Mutating a nanobody against a streptococcal MerR regulator

The target is a MerR family DNA-binding transcriptional regulator from Streptococcus.

Target sequence: MNSKEFVARSGLAISTVRYYEKIGLLPAPVRGDNNYRSYEDRHLILARFIKDMTLSGFSLKDIGVFLEDLRQKQDLTDVAKANLRDRLVEIDQQIAQLGQLKTFLSALLESQSELVSQLAELQDQL

Starting nanobody, numbered sequentially: EVQLVESGGGLVQAGGSLRLSCVASGITSGLLLMAWYRQPPGNERDWVATIGLLSTQYADSVKGRFTVSRDNAKNTLYLQMNSLEPEDTATYYCWDALRDIWGQGTLVTVSS

Structure prediction before any mutation:
């Protein structure tokens, strides 16, 4: 697939795709007859995975170490494991913060629903 | 070493169902980014489905009929294939995208 189709299907900006290629997170695409990039399904699969990892709070540097360990050693090194343990701590903190936000928003909505009910009761008294 | 072994292929009549399995051995980090591909007789290997960290994706030709899933406690990838058509006849392969490792394939034949 060409770069335009790849951008549309991956949901990534072309500059992000080019950057992933530059730093070695994505394999280089095959060049066509006119030297245009030709992406395969495997590029799309890997690009989406890298996007998911960044959304989960991993740095591109840490993703690079993680991918290299799996490709070279087929399992994780002690350095990669330590990075994952640190990320689990951060995830627990994020879950706690989101839980507090969810409780706050739920209480706010209950307050709004209660106000609407109180206004409806006042109208009925007339 | 990591190895992938597919199973569950066979002969089925059109409209039938099969469940394919892909068992991984020699890993401790689980199945994080996996895909199913298929190779129809005399044709190139085509992408079927992907299961990643946060989502799944399907080829248009299998959407609504096929479901990919995994059980990381068993290091096993699954492909549930429903409403099978003769055009689904192929050798099905699992692929570990992060390790770039392929299984040997399992043959699915759908008769009309």
């Amino acid at each position: 697939m060409n770069s335009k189709e790849f951008v549309a299907r991956s949901g990534l900006a072309i500059s992000t795709v080019r950057y992933y290629e530059k730093i070695g997170l994505l394999p280089a695409p095959v060049r066509g007859d006119n030297n245009y990039r030709s992406y395969e399904d495997r590029h799309l699969i890997l690009a989406r995975f890298i996007k998911d990892m960044t959304l989960s709070g991993f740095s591109l540097k840490d993703i690079g170490v993680f991918l290299e360990d799996l490709r070279q050693k087929q399992d994780l090194t002690d350095v990669a494991k330590a990075n994952l343990r640190d990320r689990l701590v951060e995830i627990d903190q994020q879950i706690a913060q989101l839980g507090q936000l969810k409780t706050f928003l739920s209480a706010l909505l209950e307050s709004q629903s209660e106000l609407v009910s109180q206004l409806a009761e006042l109208q009925d008294q007339l | 070493e990591v190895q992938l072994v597919e199973s569950g292929g066979g002969l089925v009549q059109a409209g039938g169902s099969l469940r394919l399995s892909c068992v991984a051995s020699g890993i401790t980090s689980g199945l994080l980014l996996m895909a199913w591909y298929r190779q129809p007789p005399g044709n190139e290997r085509d992408w079927v489905a992907t299961i990643g960290l946060l989502s799944t994706q399907y080829a248009d030709s299998v959407k609504g009929r096929f479901t990919v899933s995994r059980d990381n406690a068993k290091n096993t990838l699954y492909l549930q294939m429903n409403s099978l058509e003769p055009e689904d006849t192929a050798t099905y392969y699992c692929w570990d995208a992060l390790r770039d490792i392929w299984g040997q394939g399992t043959l699915v034949t759908v008769s009309s």

All structures and binding outcomes here are computational predictions, and none comes from an assay.

The first candidate carries A97E, and predicted binding falls sharply. The binder's Ala97, in CDR3, only grazes the target's Ile45 and Leu46. Glutamate probably brings too much bulk and charge to this greasy spot, though the model finds no reliable pose to confirm that.

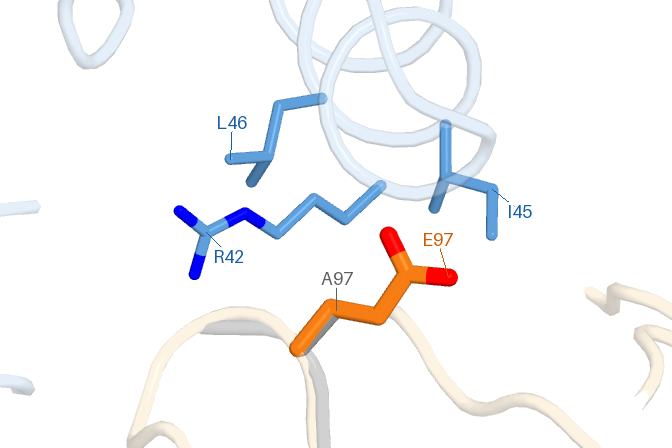
A97E overlaid on the parent's pose near Arg42, Ile45 and Leu46, with the old side chain gray, the new one orange and target residues blue. In every panel, a dashed line is a polar contact in that particular model; the discussion ignores those that don't recur across predictions.

In the model, L98D appears to compromise binding severely. Leu98 in CDR3 rests against the target's Phe49 and Leu70, and aspartate leaves no convincing pose. Burying a carboxylate there would likely cost it its water and offer nothing in return.

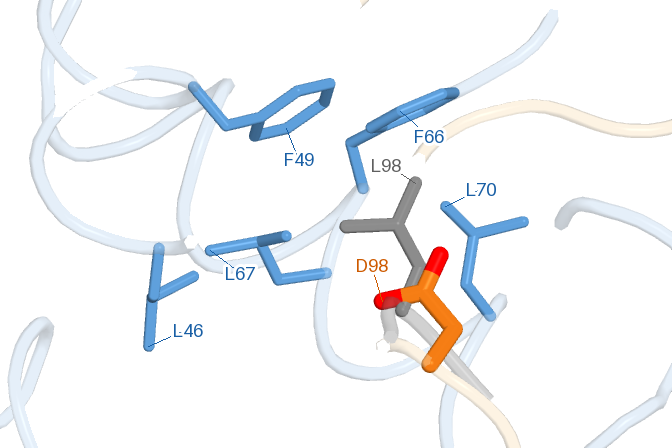
L98D beside the target's Phe49, Phe66 and Leu70.

Next comes a change in CDR1: L32V. Predicted binding improves. Leucine packs against the target's Phe66, whereas valine reaches both Phe49 and Phe66. The binder's Leu98 also gains Phe66, although its Leu33 loses Leu46. The shorter, branched side chain seems to fit the aromatic patch more snugly, and this candidate becomes the parent.

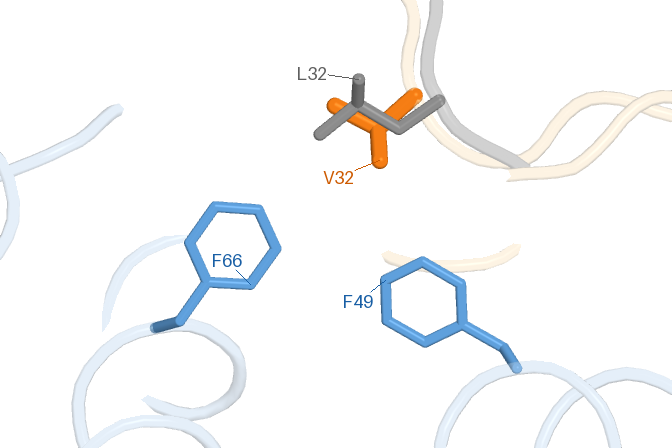
L32V with the target's Phe49 and Phe66.

With S29R, predicted binding worsens greatly. Ser29 in CDR1 hydrogen bonds to the target's Asp75 and touches Leu76. Arginine trades Asp75 for a salt bridge with Asp69 and bonds to the backbone of Gln72 and Gln74. That sounds generous, but the binder's Val2 and Thr28 also lose their backbone hydrogen bonds to Gln74 and Asp75. The original grip on this target loop apparently matters more.

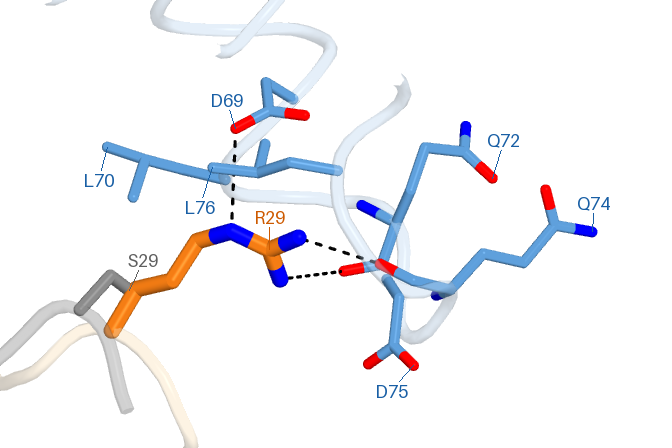
S29R among the target's Asp69, Gln72, Gln74 and Asp75.

By the calculation, S29N also damages binding badly. Asparagine leaves the target's Asp75 for the backbone of Asp69 and Leu70, and the pose shifts. The same Val2 and Thr28 bonds disappear from the binder, and its Val32 slips off Phe66. Being polar is seemingly not enough to replace this serine.

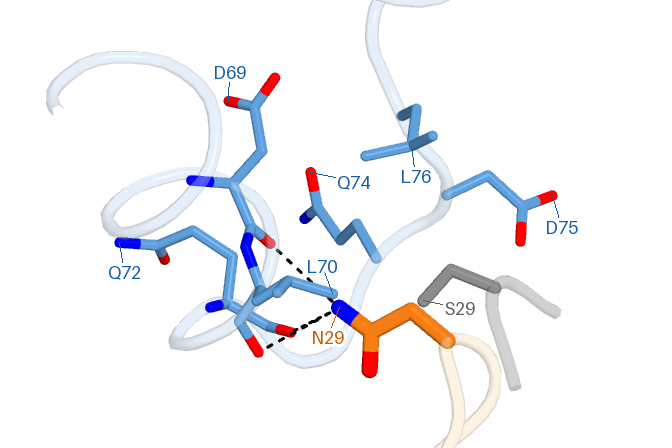
S29N near the target's Asp69, Leu70 and Asp75.

The neighboring residue changes next, with T28L. The predicted outcome is a decline. Thr28 hydrogen bonds to the target's Asp75, while leucine can only lean on it. The binder's Ser29 loses its side-chain bond to Asp75 too, suggesting that the two positions support each other.

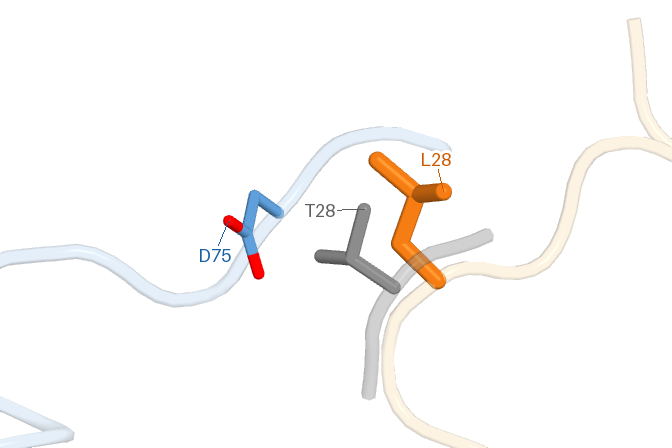
T28L next to the target's Asp75.

For V32Y+Q57D+L98D, predicted binding drops steeply. In the parent, Val32 and Leu98 share the target's Phe49 and Phe66, and Gln57 in CDR2 brushes Arg48. No dependable pose emerges. L98D was very damaging alone and could account for this, so we learn little about its companions.

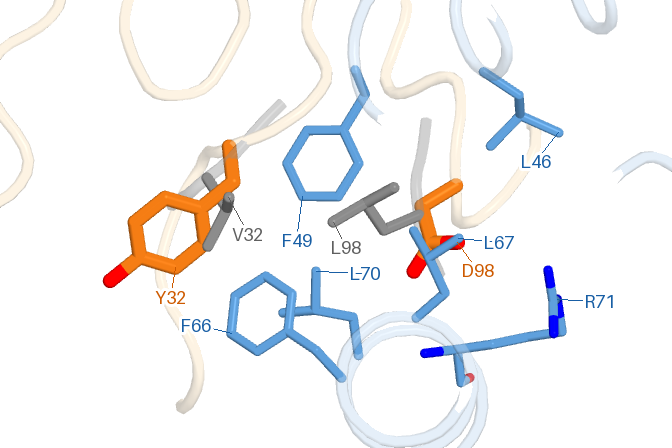
L98D and V32Y around the target's Phe49, Phe66 and Leu70.

Modelling suggests that S29G+L53F+D100N weakens binding. Glycine gives up serine's hydrogen bonds to the target's Asp75. In CDR2, Phe53 keeps leucine's contacts with Phe49 and Asp52 but swaps Met53 for Ser56. In CDR3, Asn100 drops aspartate's salt bridge to Arg42 and finds no lasting partner. Any of these could contribute.

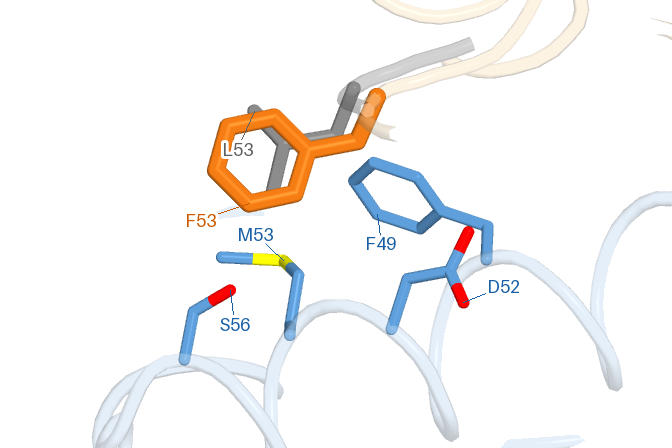
L53F with the target's Phe49, Asp52, Met53 and Ser56.

The binder now receives S29F, and the predicted result is weaker binding. Phenylalanine packs against the target's Leu70 and Leu76, but neither it nor the binder's Thr28 bonds to Asp75. As with arginine and asparagine, new contacts do not seem to repay that loss.

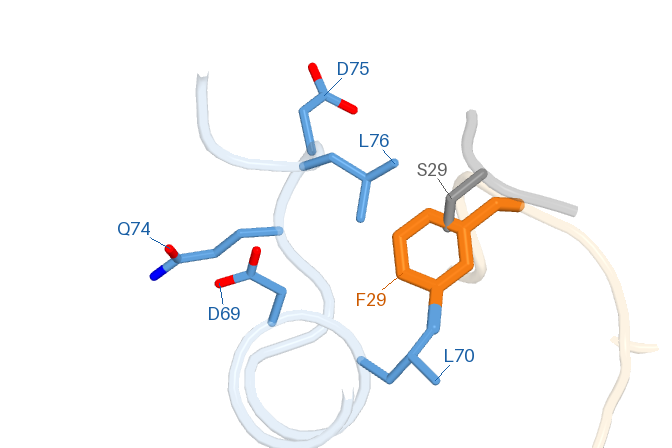
S29F near the target's Leu70, Asp75 and Leu76.

Then there is V32A, for which predicted binding worsens. Valine sits firmly against the target's Phe49 and Phe66, while alanine hardly reaches them. Since valine also beats leucine, this position appears to want an intermediate size.

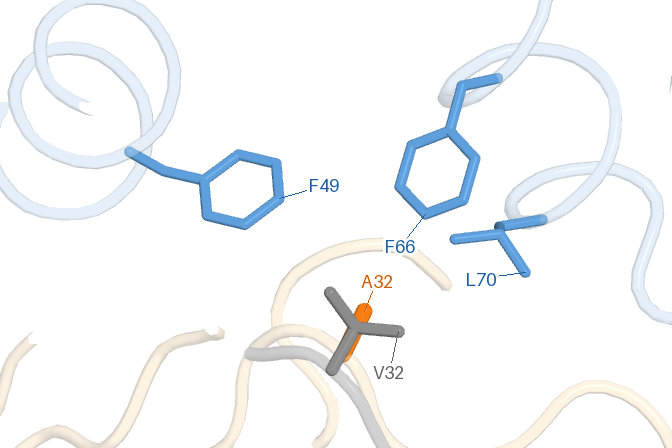
V32A facing the target's Phe49, Phe66 and Leu70.

In the model, L33M appears to cut binding heavily. Leu33 in CDR1 lies against the target's Ile45 and Phe49, and methionine keeps both and adds Leu46, so the local contacts don't explain the result. Elsewhere, the binder's Val2, Thr28 and Ser29 all lose hydrogen bonds to Gln74 or Asp75. The longer side chain may nudge the nanobody out of register with that loop.

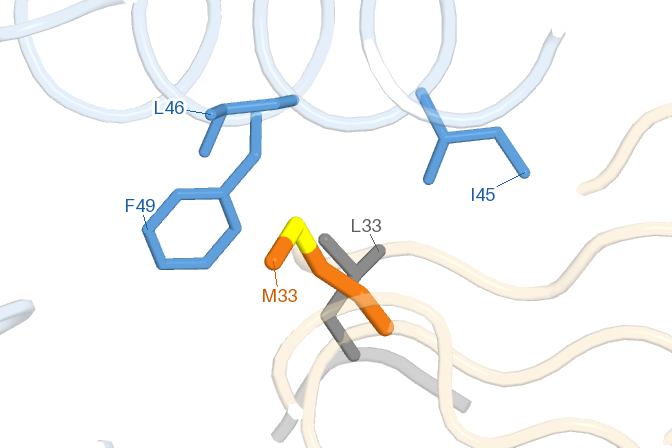
L33M against the target's Ile45, Leu46 and Phe49.

The following candidate combines I27E+S29F+I101L. The predicted outcome is a large decline. Ile27 in CDR1 skims the target's Gln74 and Asp75, and Ile101 in CDR3 rests on Gln74, but neither replacement holds a contact. Phe29 again exchanges Asp75 for hydrophobic packing. The drop exceeds that of S29F alone, so one or both of the other mutations probably add harm.

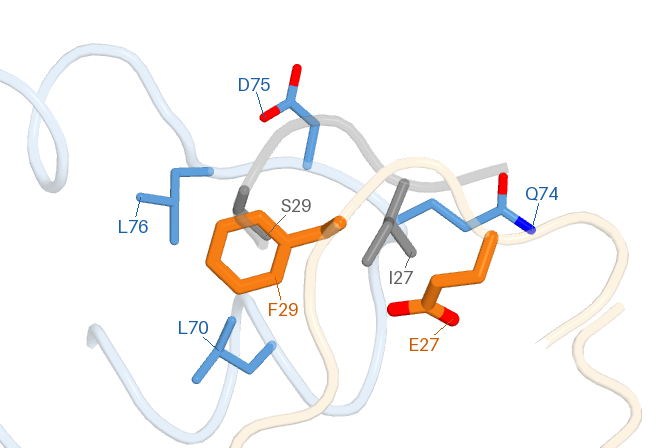
S29F and I27E by the target's Leu70, Gln74, Asp75 and Leu76.

With T28N+S55K+D100R, predicted binding improves. Asn28 keeps a hydrogen bond to the target's Asp75, though not threonine's backbone bond. In CDR2, Ser55 scarcely meets the target's Asp52, whereas lysine forms a salt bridge with it, and the binder's nearby Gln57 gains a hydrogen bond to Arg48. Arg100 abandons aspartate's salt bridge with the target's Arg42 and lies against Arg71, despite their like charges. The lysine is a tempting explanation, but none of these mutations is tested alone. All three carry forward into the new parent.

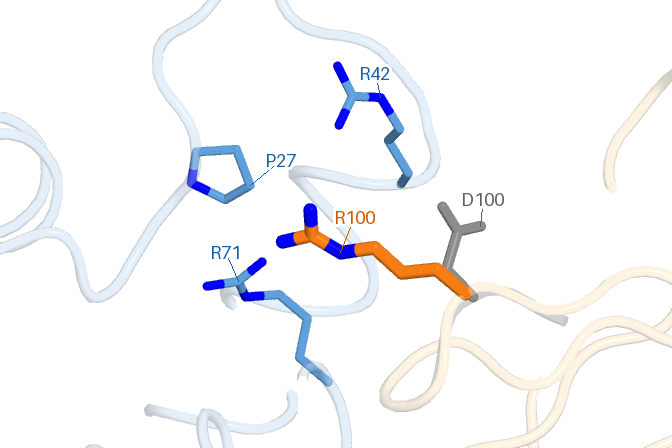
D100R with the target's Pro27, Arg42 and Arg71.

Applied to this parent, L98D again appears to devastate modelled binding. Leucine here contacts the target's Phe49, Leu67 and Leu70, and aspartate yields no trustworthy pose. The new polar contacts evidently cannot compensate for a charge in the hydrophobic center.

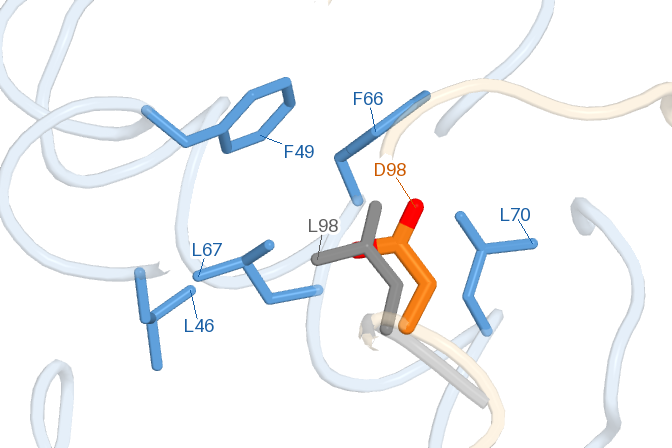
L98D overlaid on the parent's pose near the target's Phe49, Leu67 and Leu70.

Another combination is L33M+Q57D+I101N, and its predicted outcome is a steep decline. Met33 retains leucine's contacts with the target's Ile45 and Phe49, Asp57 turns glutamine's hydrogen bond with Arg48 into a salt bridge, and Asn101 loses isoleucine's faint touch on Gln74. Meanwhile, the binder's Asn28 and Ser29 lose hydrogen bonds to Asp75. This resembles L33M alone, making methionine the likeliest cause.

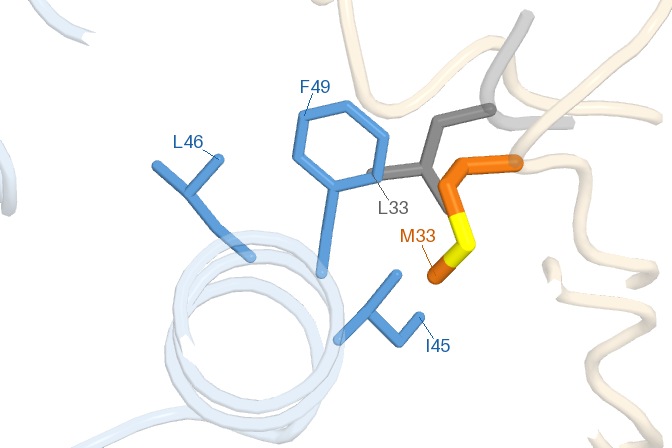
L33M beside the target's Ile45, Leu46 and Phe49.

For L33F+L53F+A97T, predicted binding is far weaker. The parent's Leu33 and Leu53 both contact the target's Phe49, and its Ala97 sits at the edge of Ile45. All three side chains grow, so crowding is plausible, but without a credible pose no single mutation can be blamed.

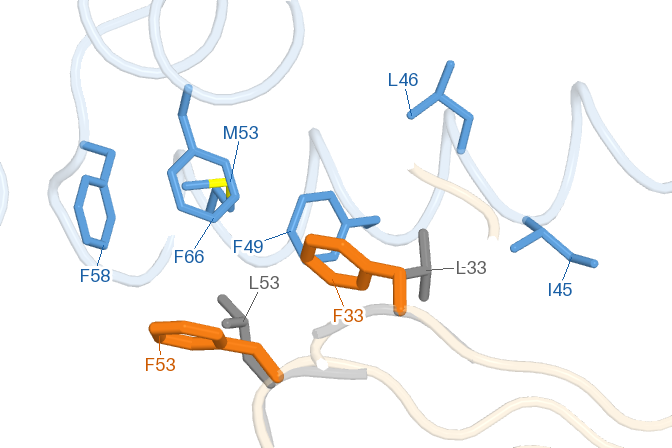
L53F and L33F overlaid on the parent's pose around the target's Ile45, Phe49 and Met53.

The best design overall carries T28N+L32V+S55K+D100R. It is predicted to bind better than the starting nanobody, with moderate confidence in the modelled interface.

Final sequence: EVQLVESGGGLVQAGGSLRLSCVASGINSGLVLMAWYRQPPGNERDWVATIGLLKTQYADSVKGRFTVSRDNAKNTLYLQMNSLEPEDTATYYCWDALRRIWGQGTLVTVSS

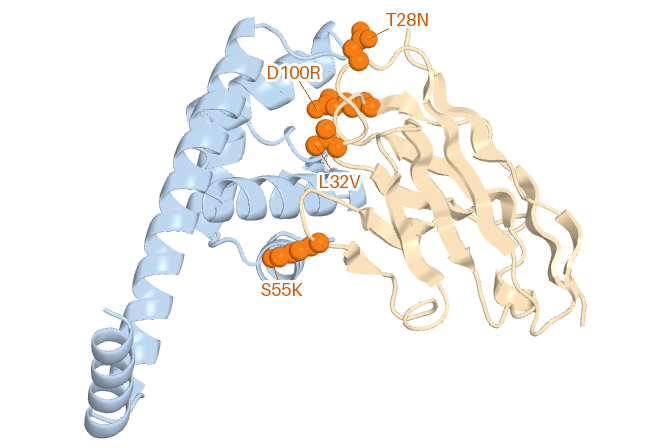
The final complex, with the target pale blue, the binder pale orange and side chains that differ from the start as orange spheres.

The predictions favor a center of modestly sized aliphatic side chains against the target's helices. That means binder Val32 on Phe49 and Phe66, Leu33 on Ile45 and Phe49, Leu53 on Phe49 and Met53, and Leu98 on Phe49, Leu67 and Leu70. The binder's Tyr37, Trp47 and Trp95 extend this surface toward the target's Asp41, Arg42 and Ile45, though they are never varied.

At the target's Gln74 and Asp75 loop, the predictions favor hydrogen bonds: serine at binder position 29 and threonine or asparagine at 28, with Val2 and Arg99 holding Gln74. Lys55 opposite the target's Asp52 and Gln57 opposite Arg48 suit the polar rim, although their individual worth, like that of Arg100, is unresolved.

The models argue against acidic residues at binder positions 97 and 98, alanine at 32, methionine at 33, and mutations that gain contacts elsewhere at the price of releasing the target's Asp75.